Client: How does a nanobody grip a surface where greasy side chains lie among charged and polar ones? My target is the ATP-cone domain-containing protein from Culicoidibacter larvae.

Target sequence: MSLTVYYHEVIKRDGLRERFDVIKIVNAIQKAAWATGTELDYEVVQQKITAPIERAVTERAMQVEEIQDMVEVALMQEYPKVAKAYILYRDTRNRERAKREAAREQNR

Starting nanobody: QVQLVETGGGLVQPGGSLRLSCTASGFNFRFFAMTWYRQAPGKQRELVAVIRTSGGSTNYTDSVRGRFTISRDNTKNMVYLQMNSLKPEDTAVYYCNVGSSGSWGQGTQVTVSS

Consultant: It has to cover the nonpolar patches while giving any polar groups it buries a partner. At the start, binder Phe31 and Phe32, in the CDR1 loop, lie against the target's helices, while CDR2 hydrogen-bonds to target Glu43. Numbering runs sequentially along each chain, with no antibody scheme. All structures and binding effects here are computed, not measured, and may be mistaken.

Client: My substitutions are all in the binder. What about phenylalanine 32 to tryptophan?

Consultant: Phe32 rests on target Val22, Ile23 and Val26. The candidate is a far poorer predicted binder, with no reliable pose. The larger ring may not fit this patch.

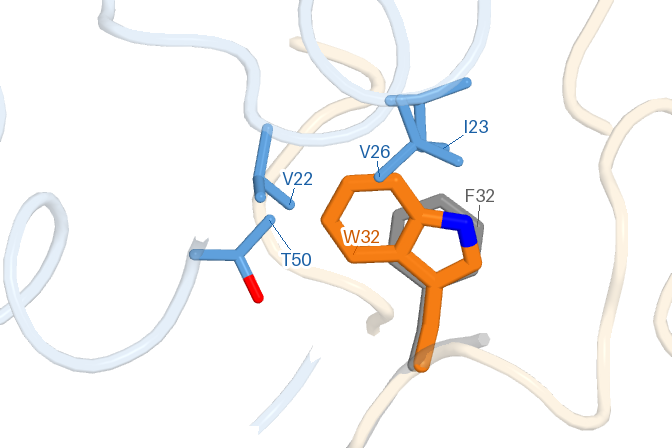
Phenylalanine 32 to tryptophan, overlaid on the earlier pose by target Val22, Ile23 and Val26, with the old side chain gray, the new orange and the target blue. The close-ups each come from a single predicted structure, whose polar contacts are dashed; the text goes by what most predictions agree on, which may be fewer bonds.

Client: And arginine 52 to tyrosine?

Consultant: Arg52, in CDR2, lies against target Gln47. Predicted binding is much weaker, and the model cannot settle on a placement. A rigid, neutral ring may be a poor replacement for a flexible cation on this polar stretch.

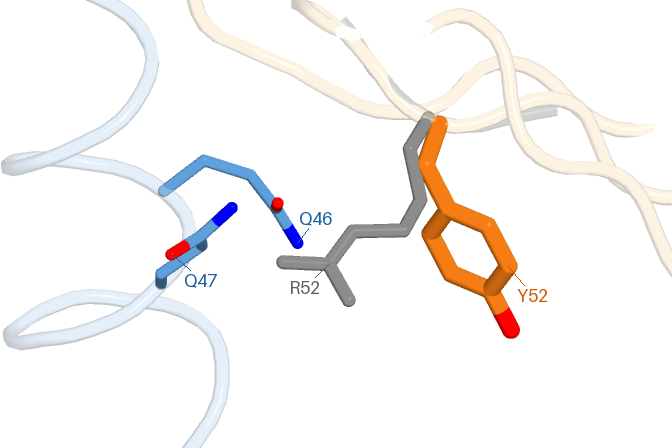
Arginine 52 to tyrosine, overlaid on the earlier pose near target Gln46 and Gln47.

Client: What does alanine 33 to glutamine do?

Consultant: Ala33, in CDR1, only grazes target Gln46. This candidate comes out ahead in the prediction and becomes the working design. Gln33 brushes target Gln46 and Glu54. An amide plausibly suits those neighbors, but such faint contacts don't explain the gain.

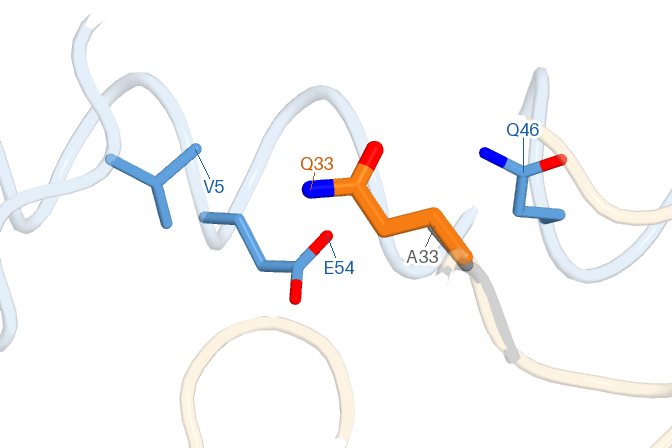
Alanine 33 to glutamine, with target Val5, Gln46 and Glu54.

Client: Suppose I combine asparagine 28 to serine, phenylalanine 32 to lysine and asparagine 59 to phenylalanine.

Consultant: Asn28 in CDR1 skims target Gln30 and Tyr42, Phe32 covers its nonpolar patch, and Asn59 in CDR2 hydrogen-bonds to the backbone of target Met1. The combination is predicted to impair binding severely and yields no trustworthy complex. Putting a charge on the greasy patch is a likely cost, though the three effects can't be separated.

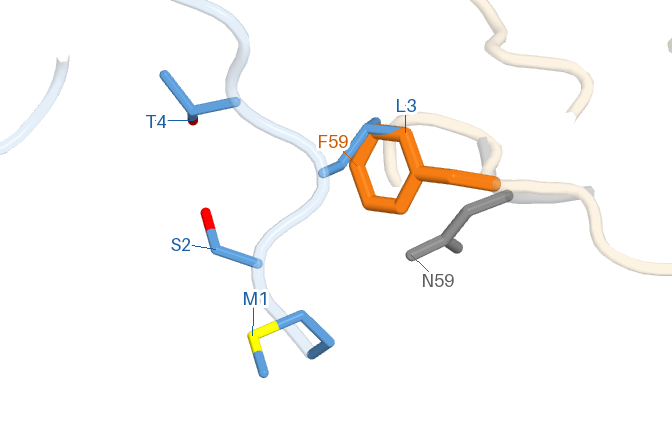
Asparagine 59 to phenylalanine, overlaid on the earlier pose beside target Met1, Ser2 and Leu3.

Client: How about valine 98 to threonine with glycine 99 to leucine?

Consultant: Both are in CDR3, where Val98 meets target Ile23 and Gly99 hardly reaches target Glu54. The pair is far inferior by the score, and its placement is uncertain. A hydroxyl might sit badly against Ile23, or leucine might crowd the loop.

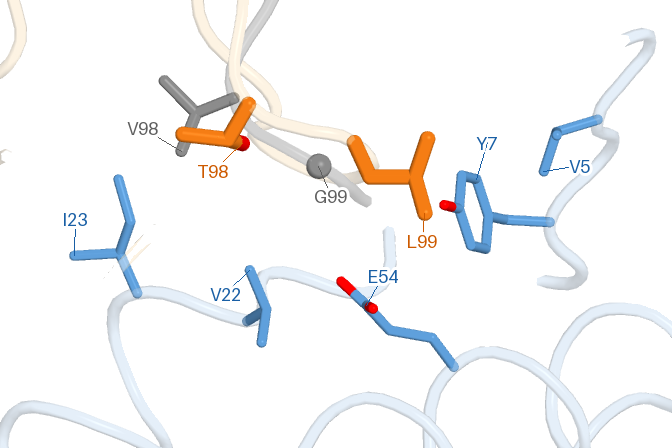
Valine 98 to threonine and glycine 99 to leucine, near target Val22, Ile23 and Glu54.

Client: And phenylalanine 32 to leucine?

Consultant: The ring sits on target Val22, Ile23 and Val26. Predicted binding is weaker. Leucine reaches the same residues, but binder Val2 loses target Ile23, while binder Asp62 gains contacts with target Met1. The smaller side chain probably covers the patch less fully.

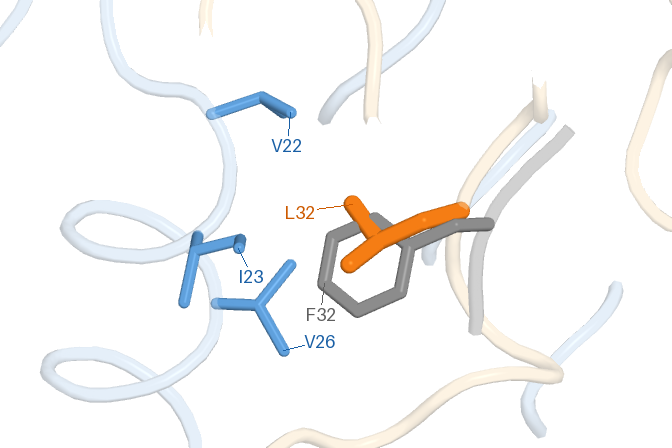
Phenylalanine 32 to leucine, against target Val22, Ile23 and Val26.

Client: What of serine 54 to glutamine with asparagine 59 to tyrosine?

Consultant: In CDR2, Ser54 hydrogen-bonds to target Glu43 through both backbone and side chain, and Asn59 bonds to the target Met1 backbone. The candidate comes out far behind in the prediction, with no dependable pose. Either larger residue could disrupt bonds that need a short reach.

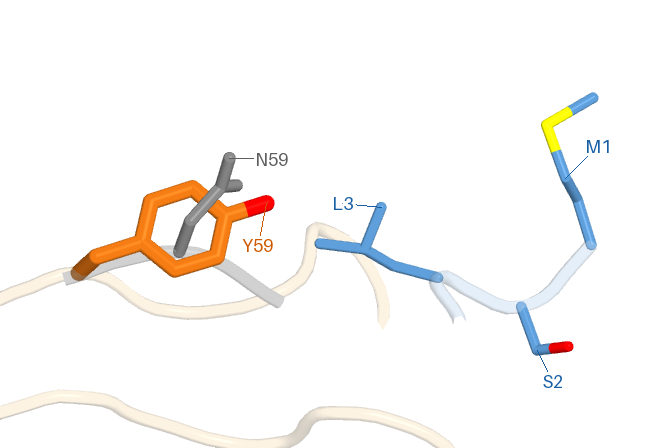
Asparagine 59 to tyrosine, beside target Met1, Ser2 and Leu3.

Client: Take phenylalanine 32 to tryptophan together with glycine 99 to asparagine.

Consultant: Phe32 occupies the helical patch around target Ile23, and Gly99 grazes target Glu54. This is a much poorer predicted binder, and no convincing complex emerges. Tryptophan alone does similar harm, so it says little about Asn99.

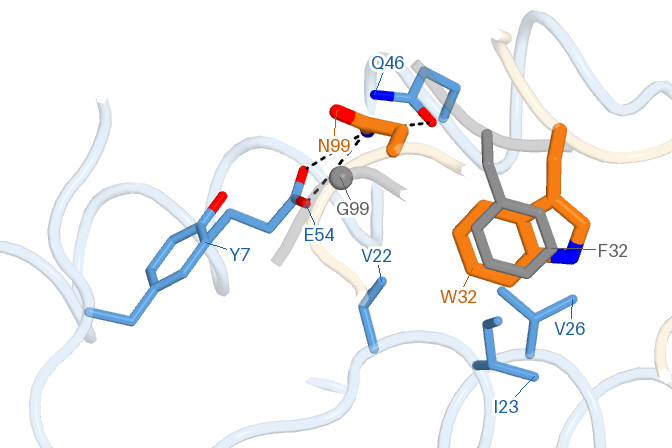
Phenylalanine 32 to tryptophan and glycine 99 to asparagine, with target Val22, Ile23, Val26 and Glu54.

Client: What about arginine 30 to lysine, valine 50 to methionine and serine 100 to tryptophan?

Consultant: Arg30 in CDR1 leans on target Tyr42, and Val50 in CDR2 on target Leu3. Ser100 in CDR3 touches target Tyr7 and Phe20, and its backbone bonds to target Glu54. Predicted binding is far weaker, and the pose is unresolved. Added bulk is a possible cause, but no single substitution can be blamed.

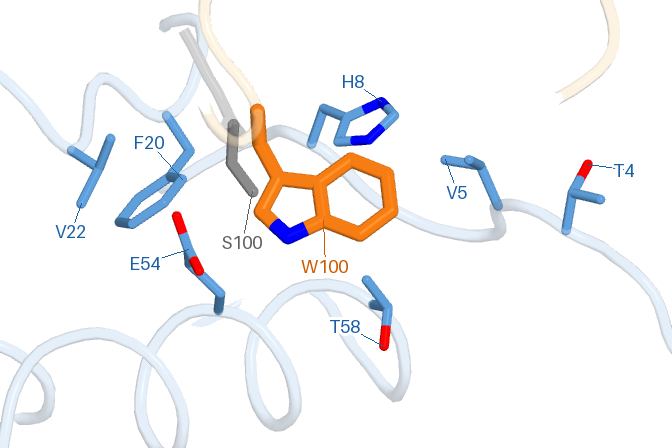
Serine 100 to tryptophan, among target His8, Phe20, Val22 and Glu54.

Client: And serine 100 to methionine by itself?

Consultant: It replaces that same small residue by target Tyr7, Phe20 and Glu54. The substitution is predicted to impair binding. Met100 touches target His8, Phe20, Glu54 and Thr58, and its backbone bonds to target Val22 and Glu54. Those contacts don't explain the loss, though a polar side chain may suit this spot better.

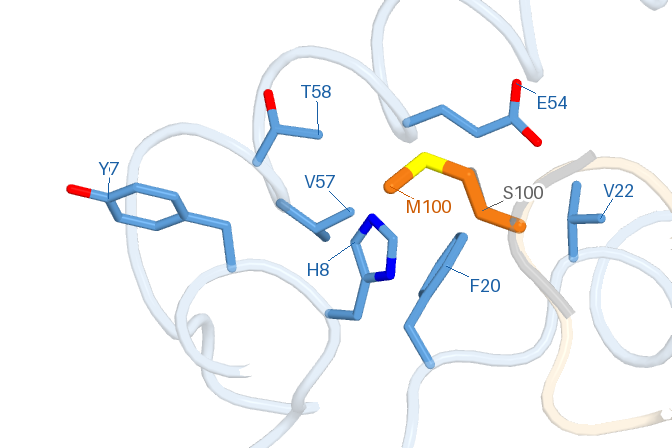
Serine 100 to methionine, with target His8, Phe20, Glu54 and Thr58.

Client: Consider valine 50 to alanine, threonine 53 to asparagine and serine 100 to arginine.

Consultant: Val50 touches target Leu3, and Thr53 in CDR2 bonds to target Glu43 and rests on target Gln46. Ser100 lies by target Tyr7, Phe20 and Glu54. The candidate is superior by the score, so all three substitutions enter the working design.

Ala50 has no lasting target contact. Asn53 keeps Gln46 and bonds to the backbone of target Tyr42. Arg100 forms a salt bridge with target Asp21, although it sits near the like charge of target Arg19. The new polar pairings may help, but the credit belongs to the set.

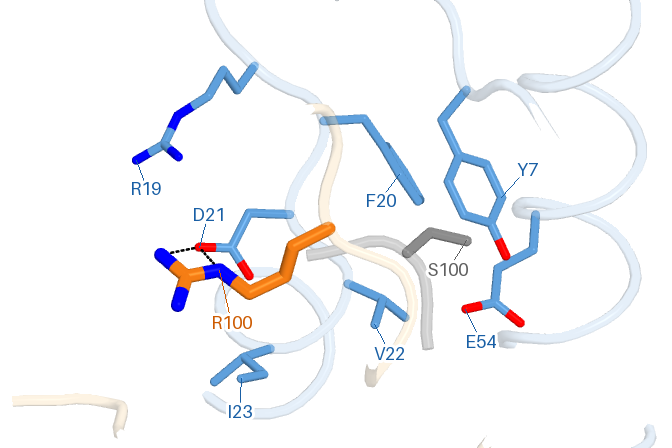
Serine 100 to arginine, near target Arg19, Phe20 and Asp21.

Client: What happens with asparagine 28 to aspartate and arginine 100 to asparagine?

Consultant: Asn28 only skims target Gln30 and Tyr42, while Arg100 pairs with target Asp21 close to target Arg19. This is a better predicted binder, and both substitutions are carried forward.

Asp28 presses against Tyr42 and hydrogen-bonds to it. Asn100 nestles against target Tyr6 and Tyr7, bonding to the Tyr7 backbone and, through its own backbone, to Arg19. Binder Ser101 gains contact with Asp21 and a bond to the target Val22 backbone. These bonds, plus relief from repulsion, probably outweigh the lost salt bridge.

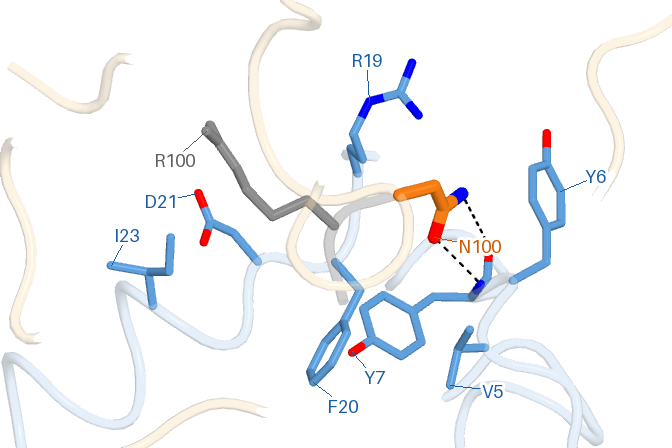
Arginine 100 to asparagine, with target Tyr6, Tyr7, Arg19 and Asp21.

Client: How does arginine 52 to tyrosine fare in this working design?

Consultant: Arg52 now makes a salt bridge with target Glu43 as well as touching target Gln47. The candidate falls far behind in the prediction. Tyr52 rests on target Gln46 and the pose shifts. CDR2 gains some contacts, but binder framework residues Tyr37 and Leu47 lose their hold on target Val5. Both tyrosine results suggest that arginine's charge or flexible reach matters here.

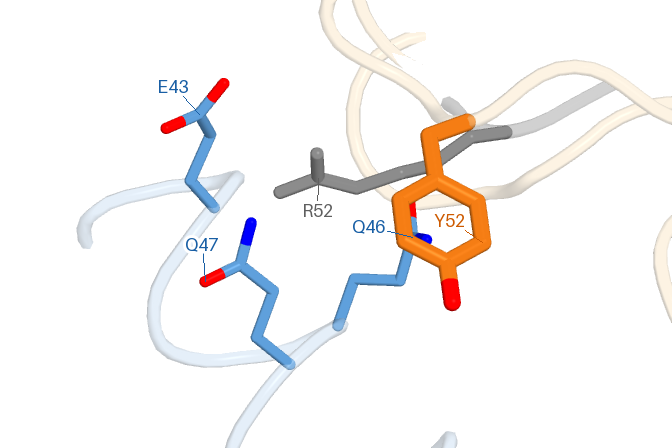
Arginine 52 to tyrosine, by target Glu43, Gln46 and Gln47.

Client: And glycine 99 to proline?

Consultant: Gly99 now lightly touches target Val5 and Tyr7. Predicted binding is about the same, so the working design keeps glycine. The pose moves, with Pro99 brushing target Val22 and Glu54. Binder Asn100 gains contacts with target Phe20, Val22 and Glu54, while binder Asp28 loses target Tyr42 and binder Tyr37 loses its bond to Val5. The gains and losses seem to cancel.

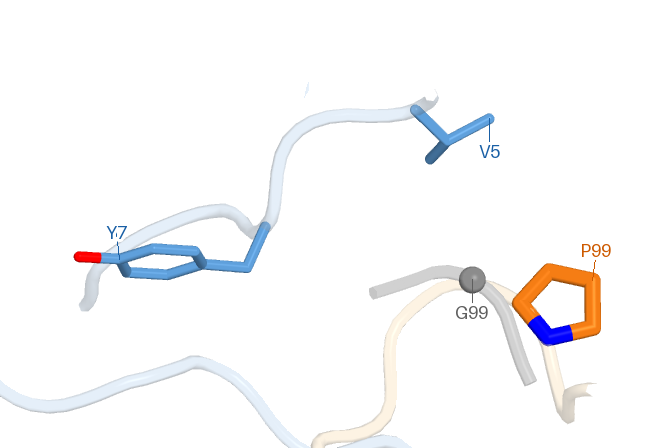
Glycine 99 to proline, with target Val5 and Tyr7.

Client: What about phenylalanine 32 to leucine, asparagine 53 to threonine and asparagine 100 to serine?

Consultant: Phe32 covers target Val22, Ile23 and Val26. Asn53 bonds to the target Tyr42 backbone and touches target Gln46, and Asn100 engages target Tyr6, Tyr7 and Arg19. Together the substitutions are predicted to impair binding greatly.

Leu32 keeps only Val22, Thr53 bonds to target Glu43, and Ser100 turns to target Phe20 and Glu54. Binder Asp28 and Tyr37 also lose their hydrogen bonds. Leucine probably contributes, given its earlier result, but the reversions may too.

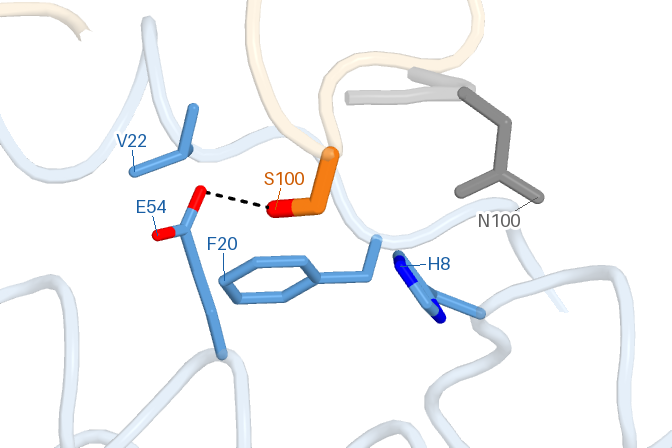
Asparagine 100 to serine, with the old binder overlaid on the new pose near target Phe20, Val22 and Glu54.

Client: And aspartate 28 to serine?

Consultant: Asp28 lies against target Tyr42 and hydrogen-bonds to it. The candidate is far inferior by the score. Ser28 bonds to target Gln30 instead, and contacts rearrange elsewhere, with binder Ser101 trading target Asp21 and Val22 for Ile23. Aspartate's pairing with the tyrosine likely helps hold the whole nanobody in position.

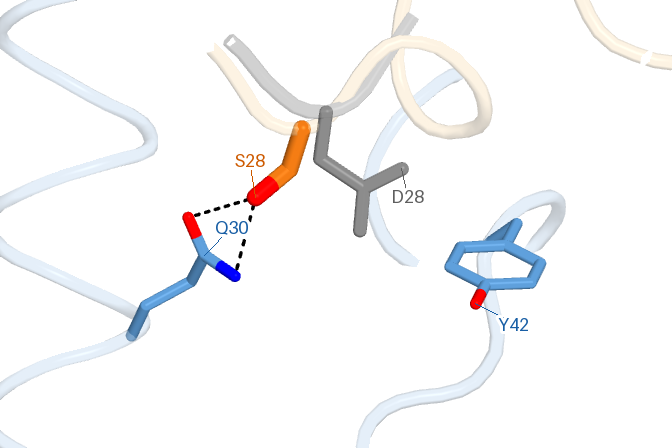
Aspartate 28 to serine, between target Gln30 and Tyr42.

Client: What does phenylalanine 32 to glutamate do?

Consultant: Phe32 still lies across target Val22, Ile23 and Val26. Predicted binding is much weaker, with no credible pose. A carboxylate would presumably shed water there without finding a partner.

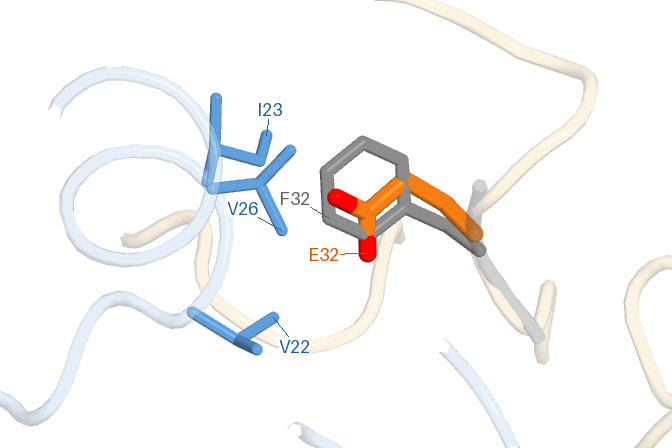
Phenylalanine 32 to glutamate, overlaid on the earlier pose at target Val22, Ile23 and Val26.

Client: Which design is best overall?

Consultant: The working design with Asp28, Gln33, Ala50, Asn53 and Asn100. It is a far better predicted binder than the start, and its interface is modelled with confidence.

Its sequence: QVQLVETGGGLVQPGGSLRLSCTASGFDFRFFQMTWYRQAPGKQRELVAAIRNSGGSTNYTDSVRGRFTISRDNTKNMVYLQMNSLKPEDTAVYYCNVGNSGSWGQGTQVTVSS

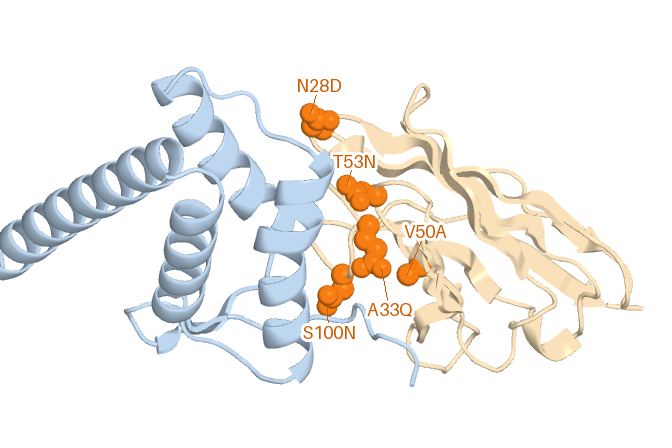
The final complex, with the target pale blue, the binder pale orange and side chains that differ from the start as orange spheres.

Client: So what does this target want from a binder?

Consultant: The predictions favor a nonpolar center ringed by well-placed polar groups. Binder Phe32 covers target Val22, Ile23 and Val26, and every replacement tried, whether larger, smaller or charged, scores lower. Binder Phe31 lies alongside on target Val26, Leu40, Tyr42 and Val45, and binder Val2, Phe27 and Val98 surround target Ile23, though none of these is tested alone.

Around that center, they favor binder Asp28 against target Tyr42, and binder Arg52 and Ser54 at target Glu43. Binder Gln33 helps for unclear reasons. Asparagines at binder positions 53 and 100 bond to the target's backbone, though each arrives with other substitutions. Binder Tyr37 and Leu47 add a framework hold on target Val5.

The predictions argue against tyrosine at 52, serine at 28, methionine at 100 and, less certainly, bulky residues at 54 and 59. Above all, they favor keeping phenylalanine at 32 and keeping charge off the patch it covers.